Interviewer: What is the target here? I have two sequences, the target's and that of the starting antibody, shown as its paired variable domains.
Target: MKQMIINIPDMQSAHCQARVNNAVKEIDGVQIQNVEAGKIAISIASDNTKNEVVKAIEKAGYSVSSESSNNDSDCATGCCNN
Starting design: VH: QVQLQQSGAELVRPGTSVKISCKASGYIYRHYEIGWVKQRPGHGLEWIGDIEFSDGETNYNEKFKGKATLTADTSSSTAYMQLSSLTSEDSAVYFCATEYSNSAYWGQGTTLTVSS VL: DIQMTQSSSSFSVSLGDRTTITCKASEDIYSFLAWFQQKPGNAPRLLISGGSRLQTGVPSRFSGSGSGKDYTLSITSLQTEDVATYYCQQSYEPPRTFGGGTKLEIK

In silico complex, binder last:
């Protein structure tokens, strides 16, 4: 099992946390370790499972943040207009 | 820092309606929500319901359906609770509350007295 | 609606002692459980979120535990400022619901 933390800045209230928890817990190969304001810690069976988790969070109406940029003016992945 | 400021105390007659406000300042996020709580003297806390500012989505405790109506004005960051058909059972302190960054923030409370 | 039951309405406890307050949910709430402290004339104060996450500024003599339907607030080395009413609240399934409250008193 591979462990990771997913940052979800819009997931602040307990209701938001419960909505995300419920969306993620239905995914095969996922164990939820912790849910708190702004982040969820999970253990996943394979790398393919990560993409399913991110999709489920977005379908529930929450945005997953990226580690590749501290702000929108800089981008290490080549998605910036600069 | 998040702060919630409620409207002042109300003294009203049975059978009327009242509207209590809760103005939020500090941080506003996409799924920002305000919850409402009732506390009568000598009684515990009762969750009335909550409202999300961005889309007006509400969740009501079954006990308060038909009694409480929750609305929000995103332009002023103010949530409202209207209580209708008031009786002495509605005399209580009413709180608004919200959560941010693993913390809870409460308004100061609004005392409602329903008296004939 | 998920019902929350606190089995005792009050406890009398000596200063310096340990006490526990229990809370039972009618359904699994997956640790979406908070503990609040309230003193007369004040708004409730969040002590514990997520079943066990201690809030900033809350003394470490407070702790939370439990899972599923059964949750516990523990207070070790009871102090005079801990005299209050304590409420659990579930936030797993809307609407949120409170337990009936437990009043702590000093012997």
């Amino acid at each position: 099992m591979k462990q990771m933390i997913i940052n979800i800045p819009d997931m602040q209230s307990a209701h938001c946390q419960a909505r995300v928890n419920n969306a993620v817990k239905e995914i095969d190969g996922v164990q939820i370790q912790n849910v708190e304001a702004g982040k969820i810690a999970i253990s996943i069976a394979s790398d393919n499972t990560k993409n399913e988790v991110v999709k489920a969070i977005e379908k529930a109406g929450y945005s997953v943040s990226s580690e590749s940029s501290n702000n929108d003016s800089d981008c290490a992945t080549g998605c910036c207009n600069n | 820092q998040v702060q919630l400021q409620q409207s002042g105390a109300e003294l009203v007659r049975p059978g009327t309606s009242v509207k209590i406000s809760c103005k939020a300042s500090g941080y506003i996020y996409r799924h920002y929500e305000i919850g409402w709580v009732k506390q009568r003297p000598g009684h515990g806390l009762e969750w009335i319901g909550d409202i999300e500012f961005s889309d007006g989505e509400t969740n009501y405790n079954e006990k308060f359906k038909g009694k409480a109506t929750l609305t929000a004005d995103t332009s002023s960051s103010t949530a409202y609770m209207q209580l209708s058909s008031l009786t002495s059972e509605d005399s209580a302190v009413y709180f608004c509350a919200t959560e941010y960054s693993n913390s809870a923030y409460w308004g100061q409370g609004t005392t409602l007295t329903v008296s004939s | 609606d998920i019902q929350m039951t606190q089995s005792s309405s009050s406890f009398s406890v000596s200063l310096g002692d340990r006490t526990t307050i229990t809370c039972k949910a009618s359904e699994d709430i997956y640790s979406f459980l908070a503990w609040f402290q309230q003193k007369p004339g004040n708004a409730p104060r969040l002590l514990i979120s997520g079943g066990s996450r201690l809030q900033t500024g809350v003394p470490s003599r407070f702790s939370g535990s439990g899972s599923g339907k059964d949750y516990t607030l523990s207070i070790t080395s009871l102090q005079t400022e801990d005299v209050a009413t304590y409420y659990c609240q579930q936030s797993y399934e809307p609407p949120r619901t409170f337990g009936g409250g437990t009043k702590l008193e000093i012997k």

Designer: It is an HMA domain-containing protein from Bacteroidota, and the sequence may be one domain of a longer protein. HMA domains are best known for binding metal ions. Residue numbers run sequentially along each chain.

Interviewer: Where does the antibody sit?

Designer: On one helix, from Ala14 to Lys25, plus the loop before it (Asp10 to Ser13), the strand Asn34 to Glu36, and the loop around Gly61 and Tyr62. The heavy-chain covers the loops and the start of the helix, and reaches Glu36 and Ala37. The light-chain lies along the helix and touches the strand. One caution: the structures are computed, and "stronger" or "weaker" reflects a predicted interface, not a measured affinity.

Interviewer: The first trial joins heavy-chain p.Tyr100Lys + light-chain p.Arg53Ile. What do the old residues do?

Designer: Tyr100, in CDR-H3, packs against the target's Gln12. Arg53, in CDR-L2, hydrogen-bonds to Asn34 and the backbone of Val35, and lies against Glu36. The double variant is expected to be a much weaker binder, so the start remains the running best. No reliable placement emerges for either new residue. Isoleucine's side chain cannot hydrogen-bond, which may contribute, but the two effects cannot be separated.

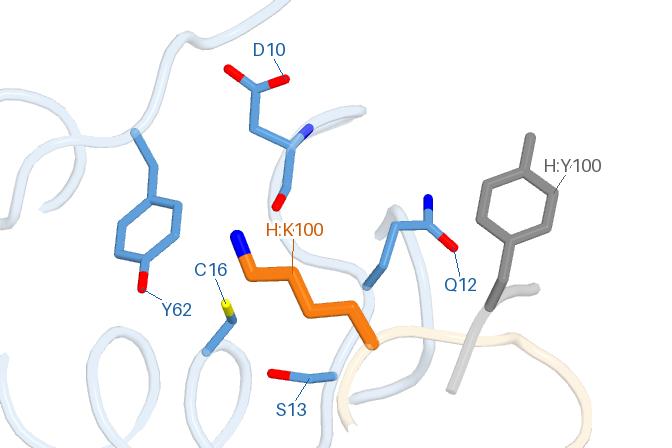
Heavy-chain p.Tyr100Lys laid onto the earlier pose, with the old side chain gray, the new one orange, and the target's Asp10, Gln12, Ser13, Cys16 and Tyr62 blue. Each close-up shows one of several predicted models, with close polar atoms joined by dashes; the text counts only contacts that most of the models share.

Interviewer: Next is heavy-chain p.Tyr29Phe, in CDR-H1. Tyr29 packs on the target's Gln12. What does removing its hydroxyl do?

Designer: It is expected to be a weaker binder, and the replacement is dropped. Phe29 holds no steady contact with the target, and heavy-chain His31 loses its hydrogen bond to the backbone of Gly61, though light-chain Phe32 gains packing on Val35. Phenylalanine is less polar, which probably suits a spot beside Gln12 less well.

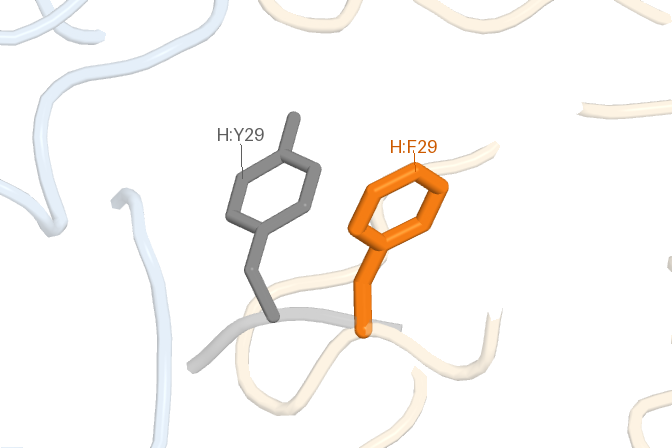
Heavy-chain p.Tyr29Phe, with the old binder laid onto the new pose and no target residue close enough to be drawn.

Interviewer: Now two tyrosines: heavy-chain p.Glu99Tyr + light-chain p.Phe32Tyr.

Designer: Glu99, in CDR-H3, packs on the target's Ser13 and hydrogen-bonds to the backbone of Ala14. Phe32, in CDR-L1, rests on Gln17, Ala18 and Asn21 of the helix. Together the replacements are expected to give a much weaker binder, and the start stays in place. Neither tyrosine settles into a trustworthy position. Loss of the negative charge at 99 may matter, but this trial cannot apportion blame.

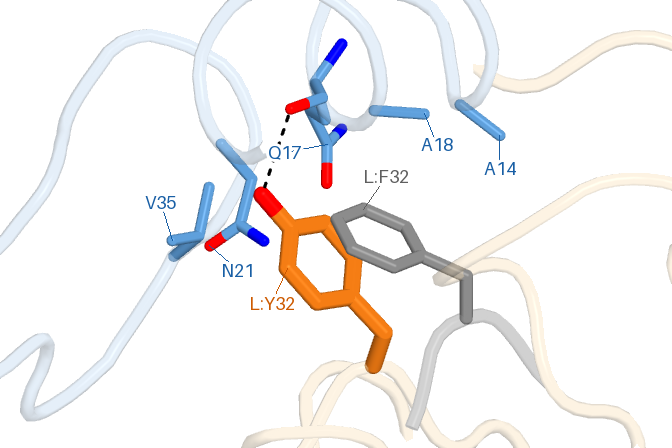
Light-chain p.Phe32Tyr, with the target's Ala14, Gln17, Ala18, Asn21 and Val35.

Interviewer: What about heavy-chain p.Ala104Ser, further along CDR-H3?

Designer: Ala104 has no steady contact with the target. The variant is expected to bind about equally well and is not carried forward. Ser104 makes no steady contact either, so a small change here plausibly has little to act on.

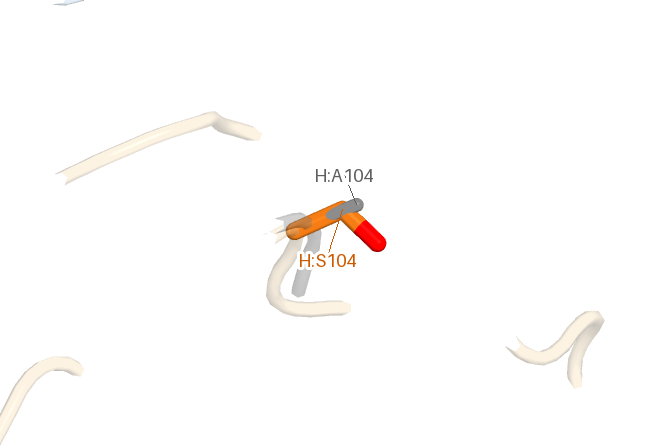
Heavy-chain p.Ala104Ser, with no target residue close enough to be drawn.

Interviewer: Then light-chain p.Ser91Met, in CDR-L3. The serine only grazes Ala14, His15 and Ala18 on the target.

Designer: No real change is expected in binding, and the running best keeps its serine. Met91 does pack on Ala14, and neighboring Tyr92 picks up packing on Ala18. A larger nonpolar side chain can cover more of an alanine, but the extra contact seems to buy little.

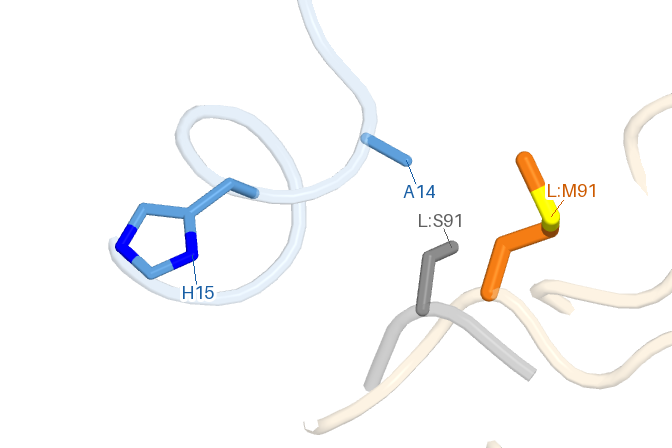
Light-chain p.Ser91Met, with the target's Ala14 and His15.

Interviewer: Light-chain position 53 returns, alone this time, as p.Arg53Ser. The arginine still bonds to Asn34 and the backbone of Val35 and packs on Glu36.

Designer: This single replacement is expected to be a much weaker binder, so Arg53 stays. The serine has no dependable modelled position. It is short and uncharged, and so probably a poor stand-in for a long, positive side chain near the target's negative Glu36.

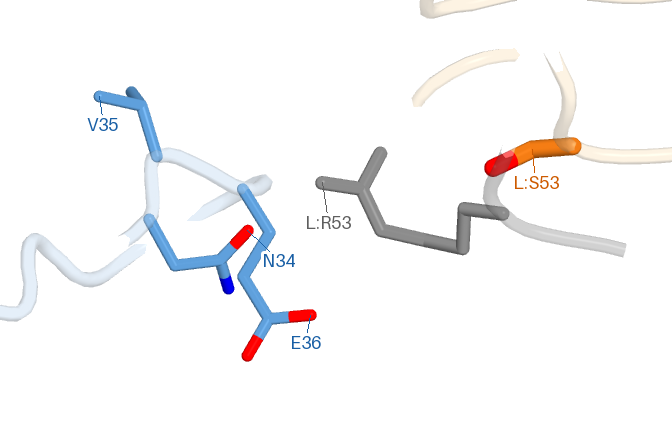
Light-chain p.Arg53Ser, with the target's Asn34, Val35 and Glu36.

Interviewer: Another pair: heavy-chain p.Glu52Arg + p.Glu99Asp.

Designer: Glu52, in CDR-H2, forms a salt bridge with the target's Arg19. Glu99 has the Ser13 and Ala14 contacts described earlier. With both replaced, the design is expected to be a stronger binder and becomes the running best. Asp99 preserves both of those contacts, while Arg52 places a like charge close to Arg19, normally a drawback. The contacts do not explain the gain, and neither replacement can claim it.

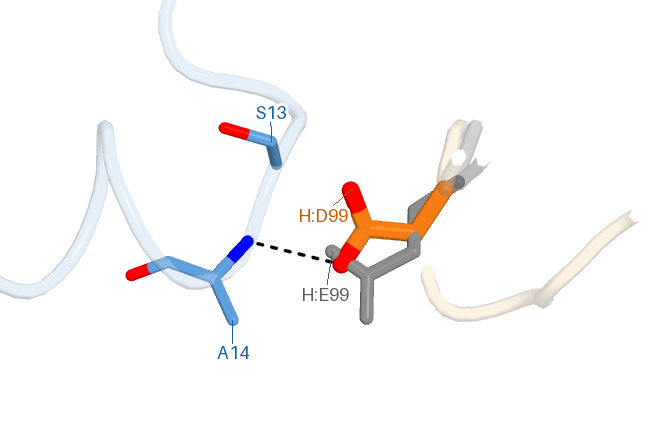
Heavy-chain p.Glu99Asp, with the target's Ser13 and Ala14.

Interviewer: On that new background comes heavy-chain p.Ser101Gly + p.Asn102Tyr, both in CDR-H3.

Designer: Ser101 hydrogen-bonds to Gln12 through its own backbone. Asn102 bonds to Glu36 and to the backbone of Ala37, which it also packs against. The pair is expected to be a much weaker binder and is rejected. Neither new residue is placed with any certainty. Tyrosine is far bulkier than asparagine and may not fit the same space, though glycine's share is unknown.

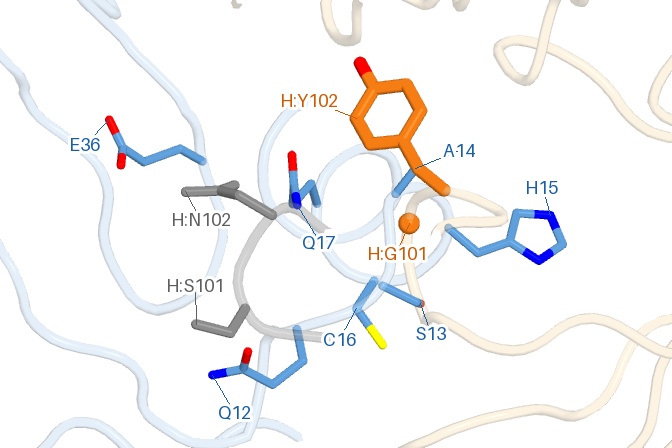
Heavy-chain p.Ser101Gly + p.Asn102Tyr laid onto the earlier pose, with the target's Gln12, Ser13, Ala14, His15, Cys16, Gln17 and Glu36.

Interviewer: And light-chain p.Tyr30Trp, in CDR-L1? The tyrosine makes only slight contact with the target's Lys25.

Designer: A stronger binder is expected, and Trp30 joins the running best. It now packs firmly on Lys25. The likely reason is its larger aromatic surface, which suits a long, positively charged side chain.

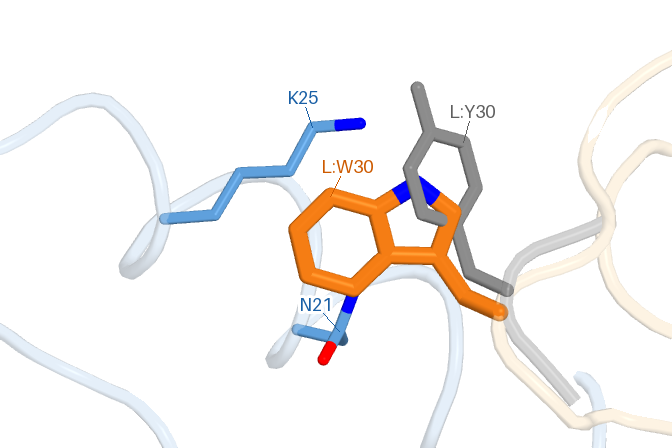
Light-chain p.Tyr30Trp, with the target's Asn21 and Lys25.

Interviewer: Light-chain p.Phe32Asn puts a polar residue where Phe32 packs on Gln17, Ala18, Asn21 and Val35.

Designer: That is expected to be a much weaker binder, and Phe32 is retained. Asn32 finds no convincing pose. It is smaller and polar, so it probably cannot replace the aromatic packing between helix and strand.

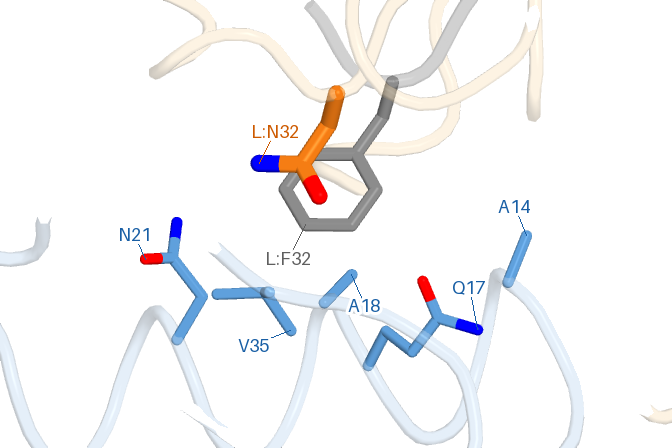
Light-chain p.Phe32Asn, with the target's Ala14, Gln17, Ala18, Asn21 and Val35.

Interviewer: Heavy-chain p.Asp99Asn keeps nearly the same size but drops the charge. Asp99 packs on Ser13 and bonds to the backbone of Ala14.

Designer: Binding is expected to be much weaker, so the aspartate stays. The model gives no firm location for Asn99. With size so similar, the missing negative charge is the likeliest cause.

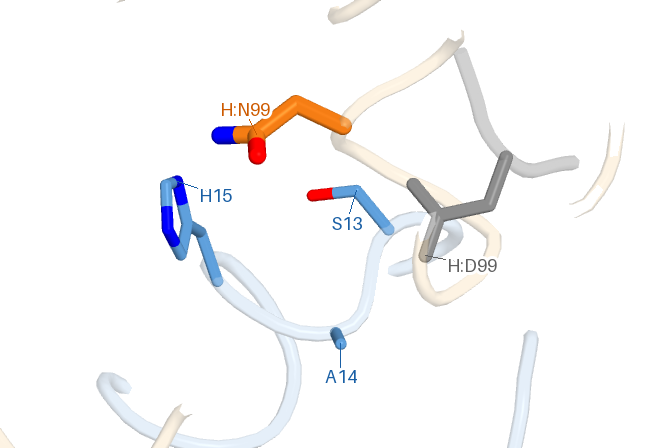
Heavy-chain p.Asp99Asn laid onto the earlier pose, with the target's Ser13, Ala14 and His15.

Interviewer: Light-chain p.Arg53Gly removes the side chain altogether. In the running best, Arg53 hydrogen-bonds to the backbone of Val35.

Designer: The glycine variant is expected to be a weaker binder, and is set aside. Gly53 has no steady contact, and heavy-chain Asn102 loses its hydrogen bond to Glu36. Without a side chain, nothing can replace the arginine's polar reach.

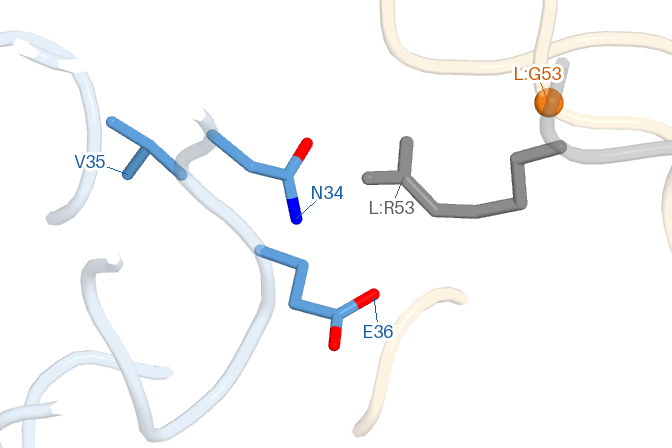
Light-chain p.Arg53Gly, with the target's Asn34, Val35 and Glu36.

Interviewer: Back to Asp99 and its Ser13 and Ala14 contacts, now with heavy-chain p.Asp99Gln.

Designer: The running best does not change, because this too is expected to be a much weaker binder. Gln99 has no reliable pose. Like asparagine, it is polar but uncharged, which again suggests that the charge matters.

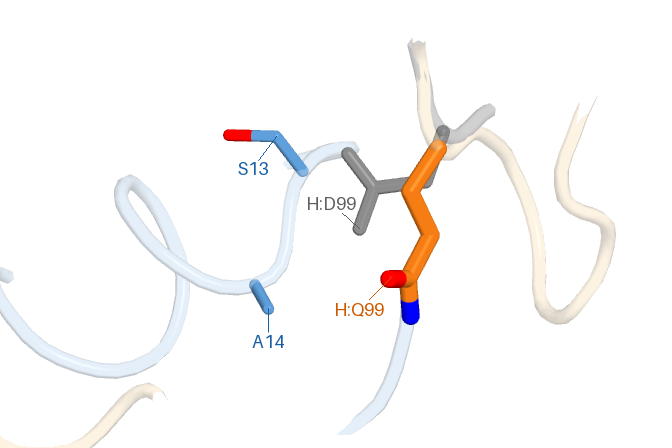
Heavy-chain p.Asp99Gln laid onto the earlier pose, with the target's Ser13 and Ala14.

Interviewer: What of heavy-chain p.Tyr29Ile + p.Tyr100Ile?

Designer: In the running best, Tyr29 packs on the target's Asp10 and Gln12 and bonds to the backbone of Ser13, while Tyr100 packs on Gln12. The double replacement is expected to be a much weaker binder and goes no further. Both isoleucines still pack on Gln12, but the contacts with Asp10 and Ser13 disappear, as does Asn102's bond to Glu36. Isoleucine has neither an aromatic ring nor a hydroxyl, a plausible handicap at either position.

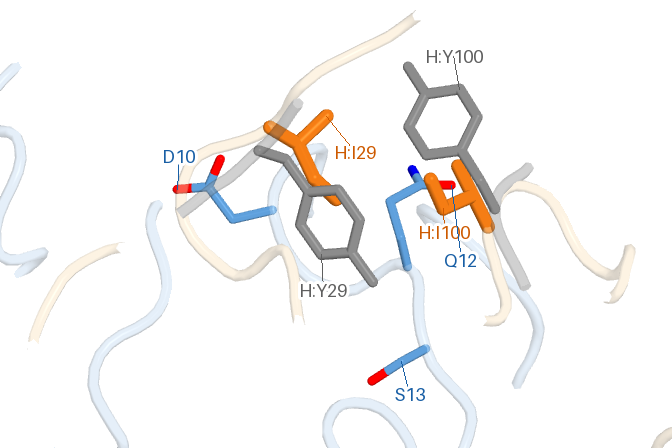
Heavy-chain p.Tyr29Ile + p.Tyr100Ile, with the target's Asp10, Gln12 and Ser13.

Interviewer: The next trial crosses chains: heavy-chain p.Ser101Arg + light-chain p.Arg96Met. Ser101 makes its backbone bond to Gln12, and Arg96, in CDR-L3, lightly touches Ser13, Ala14 and His15.

Designer: A much weaker binder is expected, so both old residues remain. Arg101 keeps the backbone bond, and Met96 just reaches His15, but the whole pose shifts. Light-chain Arg53 gains a salt bridge with Glu36, while heavy-chain Tyr29, Arg30 and His31 lose hydrogen bonds to the target's loops. Those losses may explain the result, but not which replacement causes it.

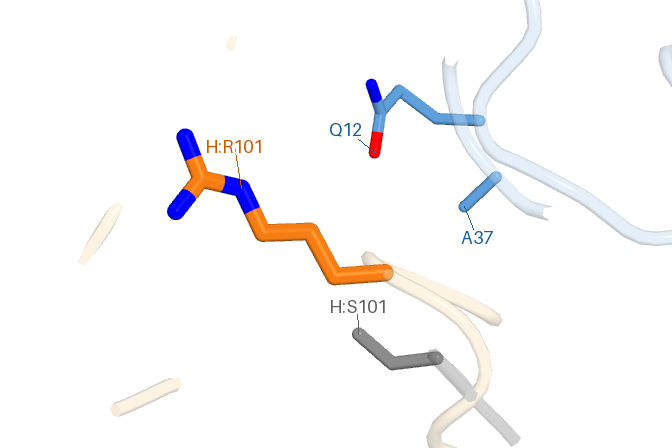
Heavy-chain p.Ser101Arg, with the target's Gln12 and Ala37.

Interviewer: Then heavy-chain p.Asp50Gln + light-chain p.Tyr92Leu.

Designer: Asp50, in CDR-H2, has no steady contact. Tyr92, in CDR-L3, hydrogen-bonds to the target's Asn22 and Lys25 and packs on Asn22. The pair is expected to be a much weaker binder and is not kept. Gln50 gains a hydrogen bond and packing with His15, yet Leu92 bonds to Asn22 only through its backbone, and several heavy-chain contacts vanish. Leucine's nonpolar side chain probably suits this polar patch poorly, though Gln50 may share the blame.

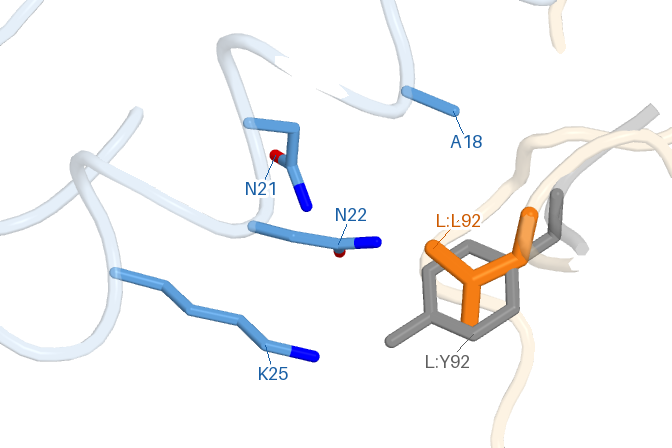
Light-chain p.Tyr92Leu, with the target's Ala18, Asn21, Asn22 and Lys25.

Interviewer: And light-chain p.Tyr92Gln by itself, starting from the same tyrosine contacts with Asn22 and Lys25?

Designer: This one is expected to be a stronger binder, and it becomes the running best. Gln92 hydrogen-bonds to Asn22 but gives up the Lys25 bond, and heavy-chain Glu33 no longer packs on Ser13. A polar side chain suits Asn22, but the contacts do not show why glutamine outdoes tyrosine.

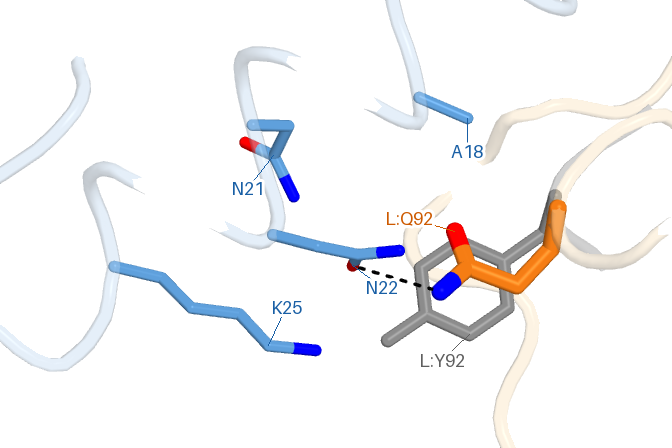
Light-chain p.Tyr92Gln, with the target's Ala18, Asn21, Asn22 and Lys25.

Interviewer: So which design comes out on top overall?

Designer: The one carrying heavy-chain p.Glu52Arg + p.Glu99Asp and light-chain p.Tyr30Trp + p.Tyr92Gln. It is expected to be a much stronger binder than the start.
Best design: VH: QVQLQQSGAELVRPGTSVKISCKASGYIYRHYEIGWVKQRPGHGLEWIGDIRFSDGETNYNEKFKGKATLTADTSSSTAYMQLSSLTSEDSAVYFCATDYSNSAYWGQGTTLTVSS VL: DIQMTQSSSSFSVSLGDRTTITCKASEDIWSFLAWFQQKPGNAPRLLISGGSRLQTGVPSRFSGSGSGKDYTLSITSLQTEDVATYYCQQSQEPPRTFGGGTKLEIK

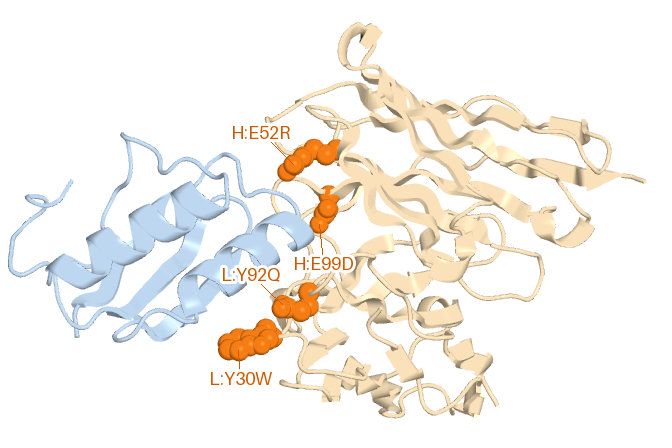
The whole final complex, with the target pale blue, the binder pale orange, and the side chains that differ from the start shown as orange spheres.

Interviewer: What does this target want from a binder?

Designer: The predictions favor a negative charge at heavy-chain 99, beside Ser13 and Ala14. Aspartate and glutamate both work there, while asparagine and glutamine are much weaker. At light-chain 53 they favor arginine, facing the strand; glycine and serine both lose out. Light-chain 32 wants a nonpolar aromatic against the helix. Asparagine fails there, and tyrosine was tried only with a partner.

At light-chain 30, a broad aromatic over Lys25 helps. At light-chain 92, a polar side chain that reaches Asn22 looks best, and leucine looks doubtful. Heavy-chain 29 favors tyrosine over phenylalanine. Tyrosine at heavy-chain 100 also looks worth keeping, as do Ser101 and Asn102, but those three were changed only in combinations.

Arg19 is less clear. Heavy-chain Glu57 keeps its salt bridge there in the best design, and Arg52 is tolerated nearby, but only alongside Asp99. In short, avoid stripping charge from 99 or shortening Arg53, and do not expect every added contact to help.